A tryptophan on a helix of FabG, the 3-oxoacyl-[acyl-carrier-protein] reductase of Pseudomonadota, is the landmark of our site. Near it run strands whose backbones offer hydrogen bonds to a partner, here an 84-residue minibinder. Every structure and binding effect that follows, however believable, is computed rather than measured.

Here is the target: MKLSKKGVKAAALALNVGDTASFGTFAQNVAQLLQQRWQRDTFDYLLNNAGIGLNVPFAETSEAQFDELMNIQFKGPFFLTQRLLPLLADKGRILNVSSGLARFALPGYAAYAAMKGAMEVLTRYQAKELGGRGISVNIIAPGAIETDFGGGNSAG

And here is the starting binder: MTARIIGSERDGDDFLFRLEADEPLTGLSVSPAVNGTLAFLVPHEVDPSDDPTIYDVRVTGVPDESLRDAVRDAVLRVAEAPAR

Co-folded model of the target and the binder:
């Protein structure tokens, strides 16, 4: 019996989601790689998966902590998506990531949850505005309520 | 849609993951890693001569071994993304 020889060939590129000035170069690198590796002009799915946590009382959240959350959780995904839109295929998909904490409050999560709430609002506008290209935009909330669903997944 | 990682390997600067998924994924995704320092471009296909629920993903060019869990999570989330 012959084993598969083709394999699925993924790739990784450097990115700093918190550094929007770098996104132009990143998009060029994506376009180059699509051509070189897969002879394509476009990709099909964008998953805005970047996120960091913060649990600090509202009264004690520093501006530096707030800025880091803003940059990674909202500003980065906002402008990364904008920059990658020419490379996203018509009828493609965007998946954004929220949290249950955007919908119920736990002490210490004000800044974190606010960024996730902003992503929920952004998702609705992206869906409305990109619908003419057949692009669907959705948001999931995997965060603090993660359950083993039939197979078991251990988060470290 | 459900998926799970059932195996992983390090090969030089590459990570290899074996996934089990309820149905094959097709298409190419772009996904920033959770920590925001990498992005993954992942084509998904199933080898039709073998078990149609098992497929392998190679993520290339990640010299930092400590990123394994971040890479693994990104691959898993792409595999679980809603089709519609």

The binder's third strand pairs with the target around Tyr45 and Leu47, while its fourth and fifth follow the target stretch from Val8 to Leu15. Binder residues Leu28, Leu41 and Pro43 gather around that tryptophan, Trp38. Substitutions are always in the binder, and each variant is built from and compared with the incumbent, the best design so far.

We begin with two loop substitutions, threonine 26 to isoleucine and valine 46 to isoleucine. The threonine's backbone hydrogen-bonds to target Tyr45; the valine has no regular partner. This variant is a poorer predicted binder. It cannot be placed reliably on the target, and the old contacts do not explain why.

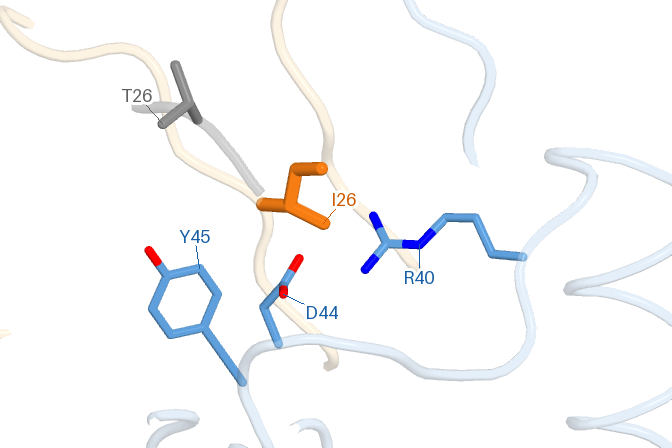
Threonine 26 (gray) to isoleucine (orange), overlaid on the earlier pose beside target Arg40, Asp44 and Tyr45 (blue). Throughout, dashed lines are the polar contacts of just the one model drawn; only those that persist from model to model count as bonds in the text.

Next come glycine 36 to valine and glycine 61 to glutamate, both in loops. The first shares a backbone hydrogen bond with target Val17, and the second grazes target Ala12. The result is a poorer predicted binder with no dependable placement. Either loop may need glycine's conformational freedom.

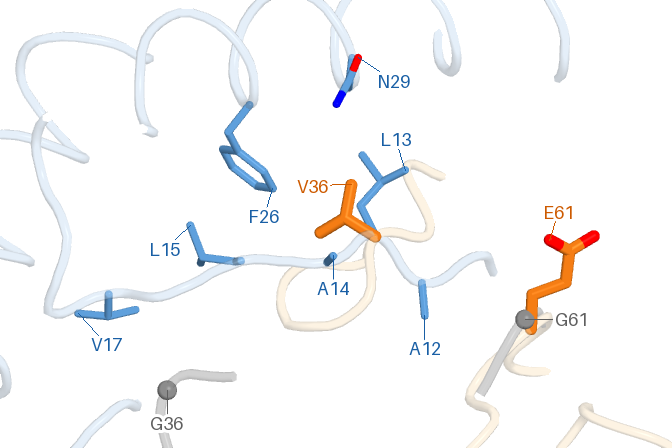
Glycine 36 to valine and glycine 61 to glutamate, overlaid near target Ala12 and Val17.

Take phenylalanine 40 to methionine with valine 57 to threonine. The ring rests on target Ala12, while the valine brushes target Val8 and Ala10. This is a poorer predicted binder, its position uncertain. Losing hydrophobic surface may unsettle the fourth and fifth strands.

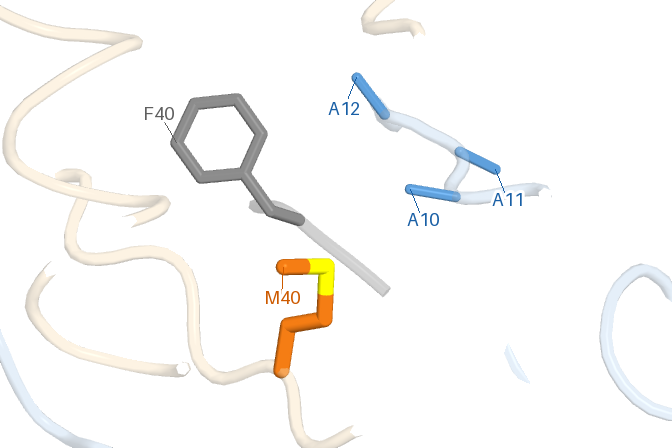
Phenylalanine 40 to methionine, overlaid beside target Ala10, Ala11 and Ala12.

Now consider leucine 28 to tyrosine, glutamate 45 to aspartate and threonine 60 to isoleucine. The leucine lies against target Trp38 and Phe43, the glutamate skims target Val8, and the threonine hydrogen-bonds to target Ala10 and Ala12. We get a poorer predicted binder without a clear pose. Tyrosine may be too bulky, and isoleucine lacks threonine's bonding hydroxyl.

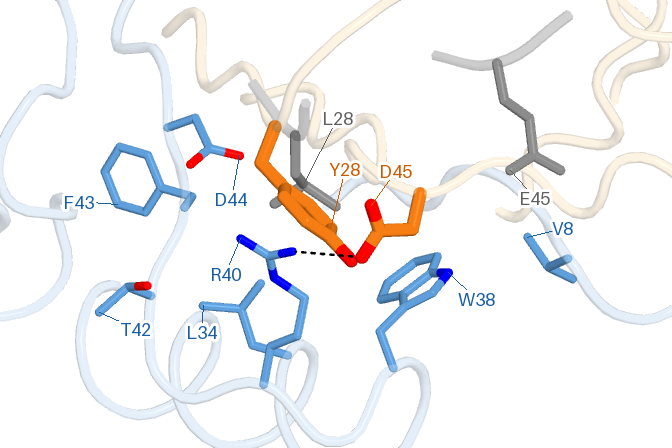
Leucine 28 to tyrosine and glutamate 45 to aspartate, with target Val8, Trp38 and Phe43.

The next variant combines valine 30 to isoleucine, aspartate 47 to phenylalanine and glycine 61 to proline. The valine nestles against target Phe43 and Leu46, the aspartate has no lasting contact, and the glycine just reaches target Ala12. It is a poorer predicted binder, and its docking is unresolved. Crowding at the paired strand or a stiffened loop could be responsible.

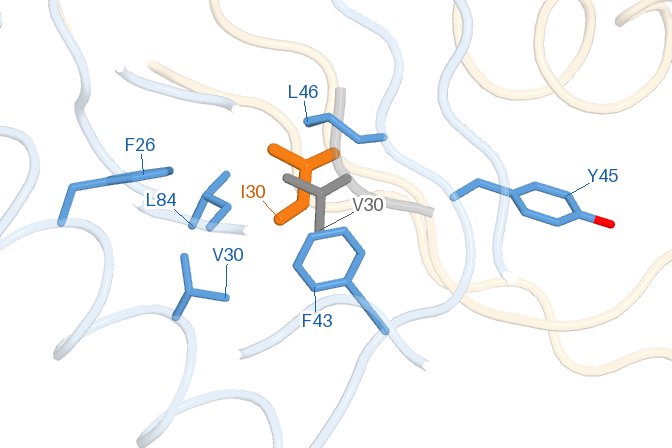
Valine 30 to isoleucine among target Phe26, Phe43 and Leu46.

Then we have glycine 36 to methionine, valine 57 to tryptophan and arginine 77 to tryptophan. On the target, the glycine bonds to Val17, the valine lightly meets Val8 and Ala10, and the helical arginine leans on Asn49. A poorer predicted binder results, with no trustworthy pose. The large rings may not fit, or the loop may again miss its glycine.

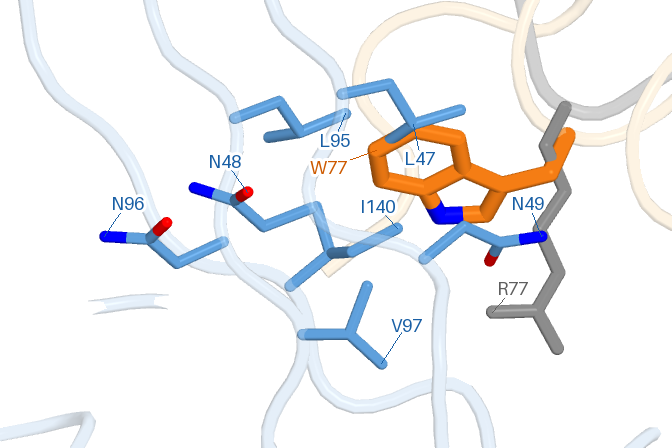
Arginine 77 to tryptophan, overlaid near target Leu47, Asn49 and Leu95.

What about leucine 28 to phenylalanine, serine 29 to glutamate and aspartate 56 to phenylalanine? The leucine adjoins target Trp38 and Phe43, the serine touches target Tyr45, and the aspartate grazes target Val8. Together they make a poorer predicted binder of uncertain placement. As with tyrosine, a rigid ring may suit position 28 badly.

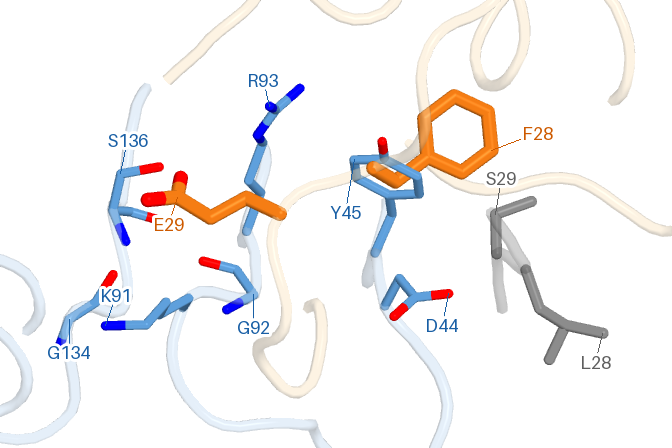
Leucine 28 to phenylalanine and serine 29 to glutamate, overlaid near target Asp44, Tyr45 and Arg93.

Leucine 28 to glutamate alters that same neighbor of target Trp38, alongside aspartate 56 to tyrosine and alanine 74 to threonine, where the old residues skim target Val8 and Asn49 respectively. This too is a poorer predicted binder, lacking a settled pose. Burying a charge beside aromatic rings is a plausible cost.

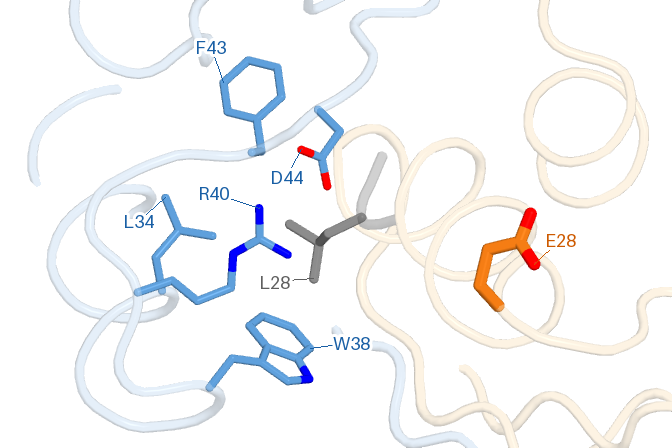
Leucine 28 to glutamate, overlaid beside target Leu34, Trp38 and Phe43.

We turn to threonine 26 to valine, proline 32 to threonine and threonine 60 to glutamate. Their target partners are, in order, Tyr45, then Leu15 and Val17, then Ala10 and Ala12. The variant is a better predicted binder and becomes the incumbent. Binder Val26 keeps its backbone bond, and binder Glu60 forms a salt bridge with target Lys9. Binder Thr32 retains proline's contacts, pairs with the backbone of target Leu47 and hydrogen-bonds to that of Asn49 and Ala50. Its amide hydrogen and hydroxyl, both absent from proline, probably extend the strand pairing, though no substitution is tested alone.

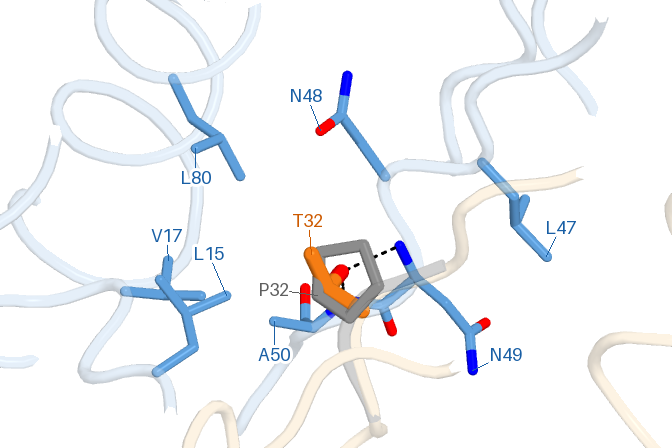
Proline 32 to threonine, with target Leu15, Leu47, Asn49 and Ala50.

On this background come serine 49 to leucine and glutamate 60 to lysine. The serine hydrogen-bonds to target Lys6, and the glutamate pairs with target Lys9. The outcome is a poorer predicted binder that cannot be positioned with confidence. Leucine cannot make serine's side-chain bond, and lysine probably faces repulsion from like charges.

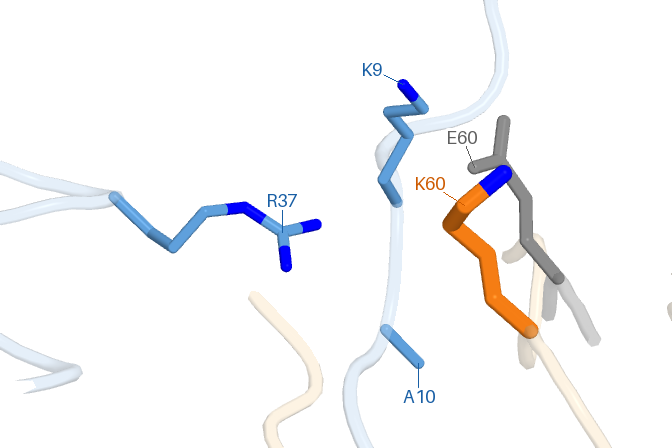
Glutamate 60 to lysine, overlaid near target Lys9 and Arg37.

Next are threonine 2 to arginine, away from the interface, and leucine 28 to isoleucine. In the incumbent, the leucine touches target Leu34, Trp38 and Arg40. This is a better predicted binder, and both substitutions carry forward. Binder Ile28 keeps those neighbors and adds target Phe43, suggesting that its branching fits better; the arginine finds no steady partner. Elsewhere, binder Asn35 meets target Ile52 and binder Thr32 gains backbone bonds, while the bridge to target Lys9 and a bond to target Gly51 disappear.

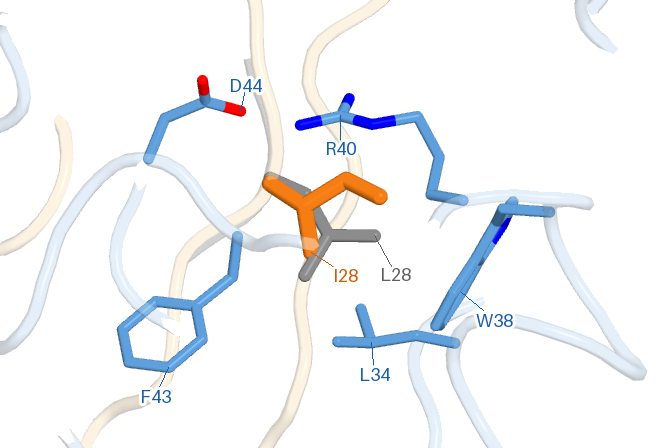
Leucine 28 to isoleucine among target Leu34, Trp38, Arg40 and Phe43.

Along the third strand we now have serine 29 to alanine, threonine 32 to proline and alanine 33 to proline. The serine touches target Tyr45, the threonine bonds to target Leu47, Asn49 and Ala50, and the alanine brushes the latter two. The variant is a far poorer predicted binder, with no reliable pose. Consecutive prolines, unable to donate hydrogen bonds, likely disrupt the pairing.

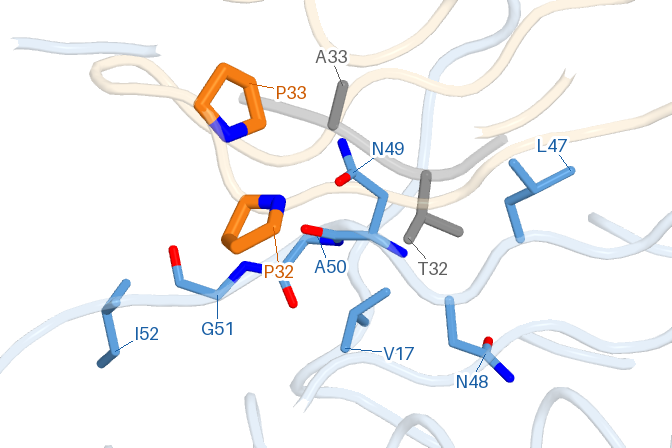
Threonine 32 to proline and alanine 33 to proline, overlaid beside target Leu47, Asn49 and Ala50.

Consider glutamate 23 to arginine, histidine 44 to phenylalanine and proline 82 to valine. The first two have no consistent contact, and the proline only grazes target Arg93. Here we get a far better predicted binder, the new incumbent. Binder Phe44 settles against target Val8 and binder Val82 against target Tyr45, while the arginine stays unengaged. Added hydrophobic contact and a helix relieved of proline may both help, but their shares cannot be separated.

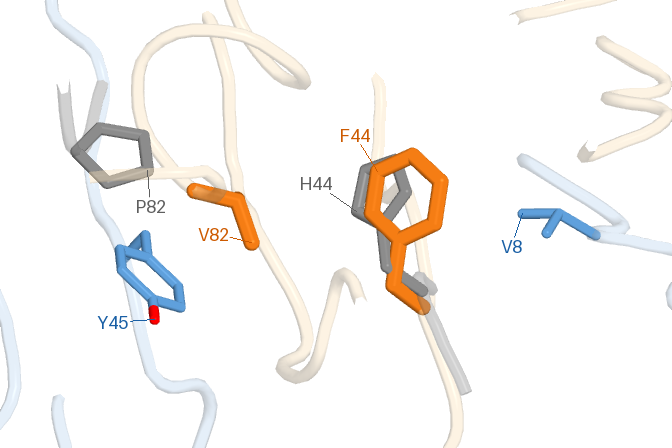
Proline 82 to valine and histidine 44 to phenylalanine near target Tyr45 and Val8, with the old binder overlaid on the new pose.

In the loops, take asparagine 35 to isoleucine and aspartate 50 to glutamate. The asparagine rests on target Ile52; the aspartate skims target Lys5 and Lys6. This pair yields a far poorer predicted binder. Glutamate gains a salt bridge to target Lys5, but isoleucine loses hold of the target, and backbone bonds to target Ala50 and Lys6 vanish. Those losses apparently outweigh the bridge and other new contacts.

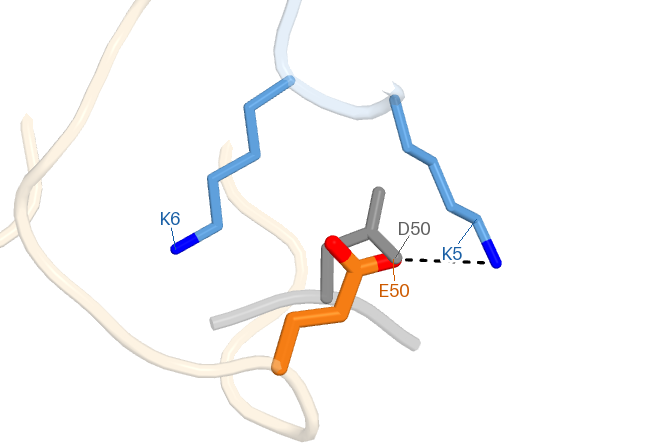
Aspartate 50 to glutamate beside target Lys5 and Lys6.

Now come serine 8 to glutamate, proline 43 to glutamate and isoleucine 54 to valine. The serine is unengaged, the proline sits among target Val8, Lys9, Ala10 and Trp38, and the isoleucine brushes target Ser4 and Lys6. A far poorer predicted binder emerges. Binder Glu43 hydrogen-bonds to target Lys9 and Trp38 but leaves Val8 and Ala10, and the other two positions gain nothing. Polar bonds seem a weak replacement for proline's snug fit.

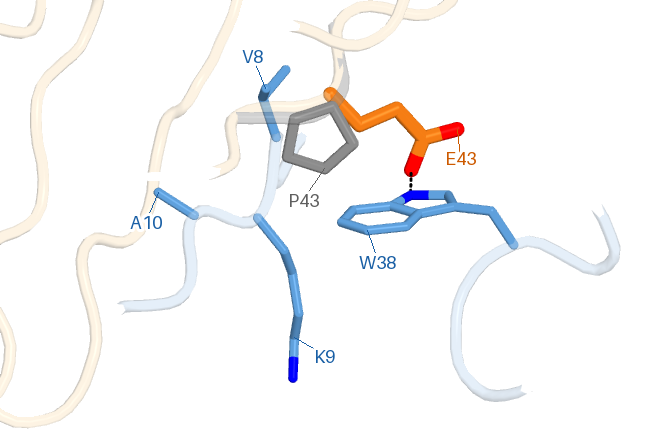
Proline 43 to glutamate, with target Val8, Lys9, Ala10 and Trp38.

Proline 43 to tyrosine changes that same nestled residue, accompanied by glutamate 9 to arginine outside the interface. It is a poorer predicted binder. Tyrosine touches target Lys9, Trp38 and Arg40, and new hydrogen bonds form, but the binder's fifth strand loses pairing with target Lys6 and Val8. The larger ring may displace that target segment.

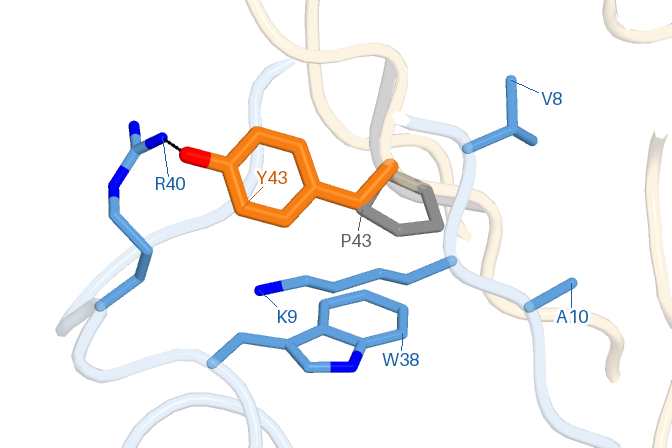
Proline 43 to tyrosine, with target Lys9, Trp38 and Arg40.

Another variant joins isoleucine 28 to lysine, leucine 41 to valine and arginine 77 to serine. The isoleucine and leucine flank target Trp38, the leucine also reaching target Leu13, Val30 and Leu33, while the arginine meets target Asn49 and Pro142. This is a far poorer predicted binder. The pose shifts: lysine scarcely engages, valine loses target Leu13 and Val30, and serine keeps only a hydrogen bond to target Asn49. Added charge and shorter reach probably undo the hydrophobic cluster.

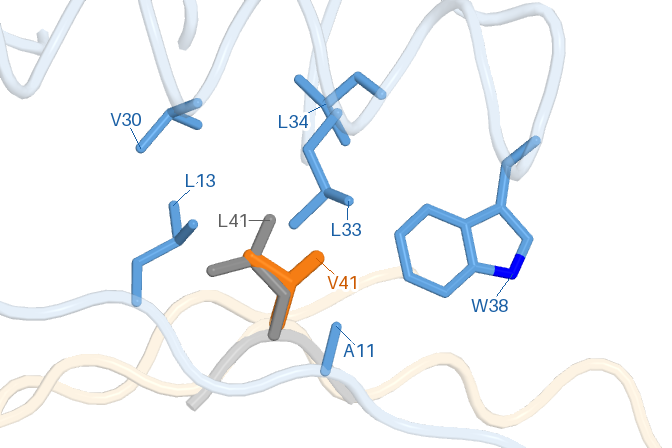
Leucine 41 to valine among target Leu13, Val30, Leu33 and Trp38.

The best design overall therefore carries Arg2, Arg23, Val26, Ile28, Thr32, Phe44, Glu60 and Val82. It is a far better predicted binder than the start, with a confidently modelled interface.

Its sequence is: MRARIIGSERDGDDFLFRLEADRPLVGISVSTAVNGTLAFLVPFEVDPSDDPTIYDVRVEGVPDESLRDAVRDAVLRVAEAVAR

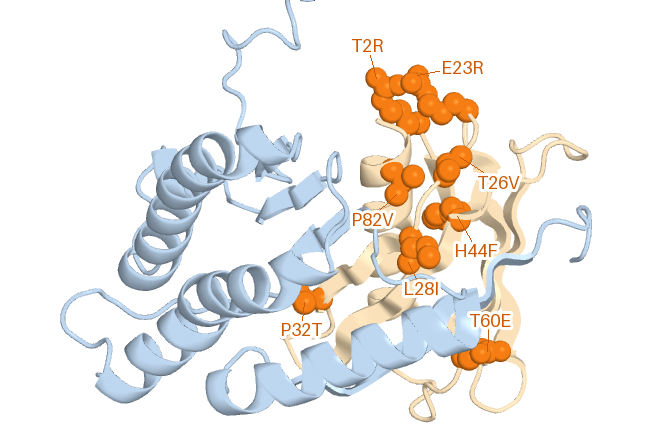
The final complex, with the target pale blue, the binder pale orange and the substituted side chains as orange spheres.

So what does this target want? The predictions favor backbone pairing along the binder's third, fourth and fifth strands, supported by nonpolar side chains. Binder Ile28, Leu41 and Pro43 surround target Trp38, with binder Val30 against target Phe43 and Leu46. They also favor a small hydrogen-bond donor at binder position 32, hydrophobic residues at 44 and 82, and glutamate at 60, which ends up bridging to target Arg37.

Because the substitutions come in groups, the cautions are tentative. The predictions favor keeping the binder's Asn35 and Gly36, and avoiding rings or charges at 28, prolines at 32 and 33, a shorter side chain at 41, a large or charged one at 43, and a positive charge at 60. In these models, a new polar contact does not reliably repay the loss of strand pairing or close hydrophobic fit.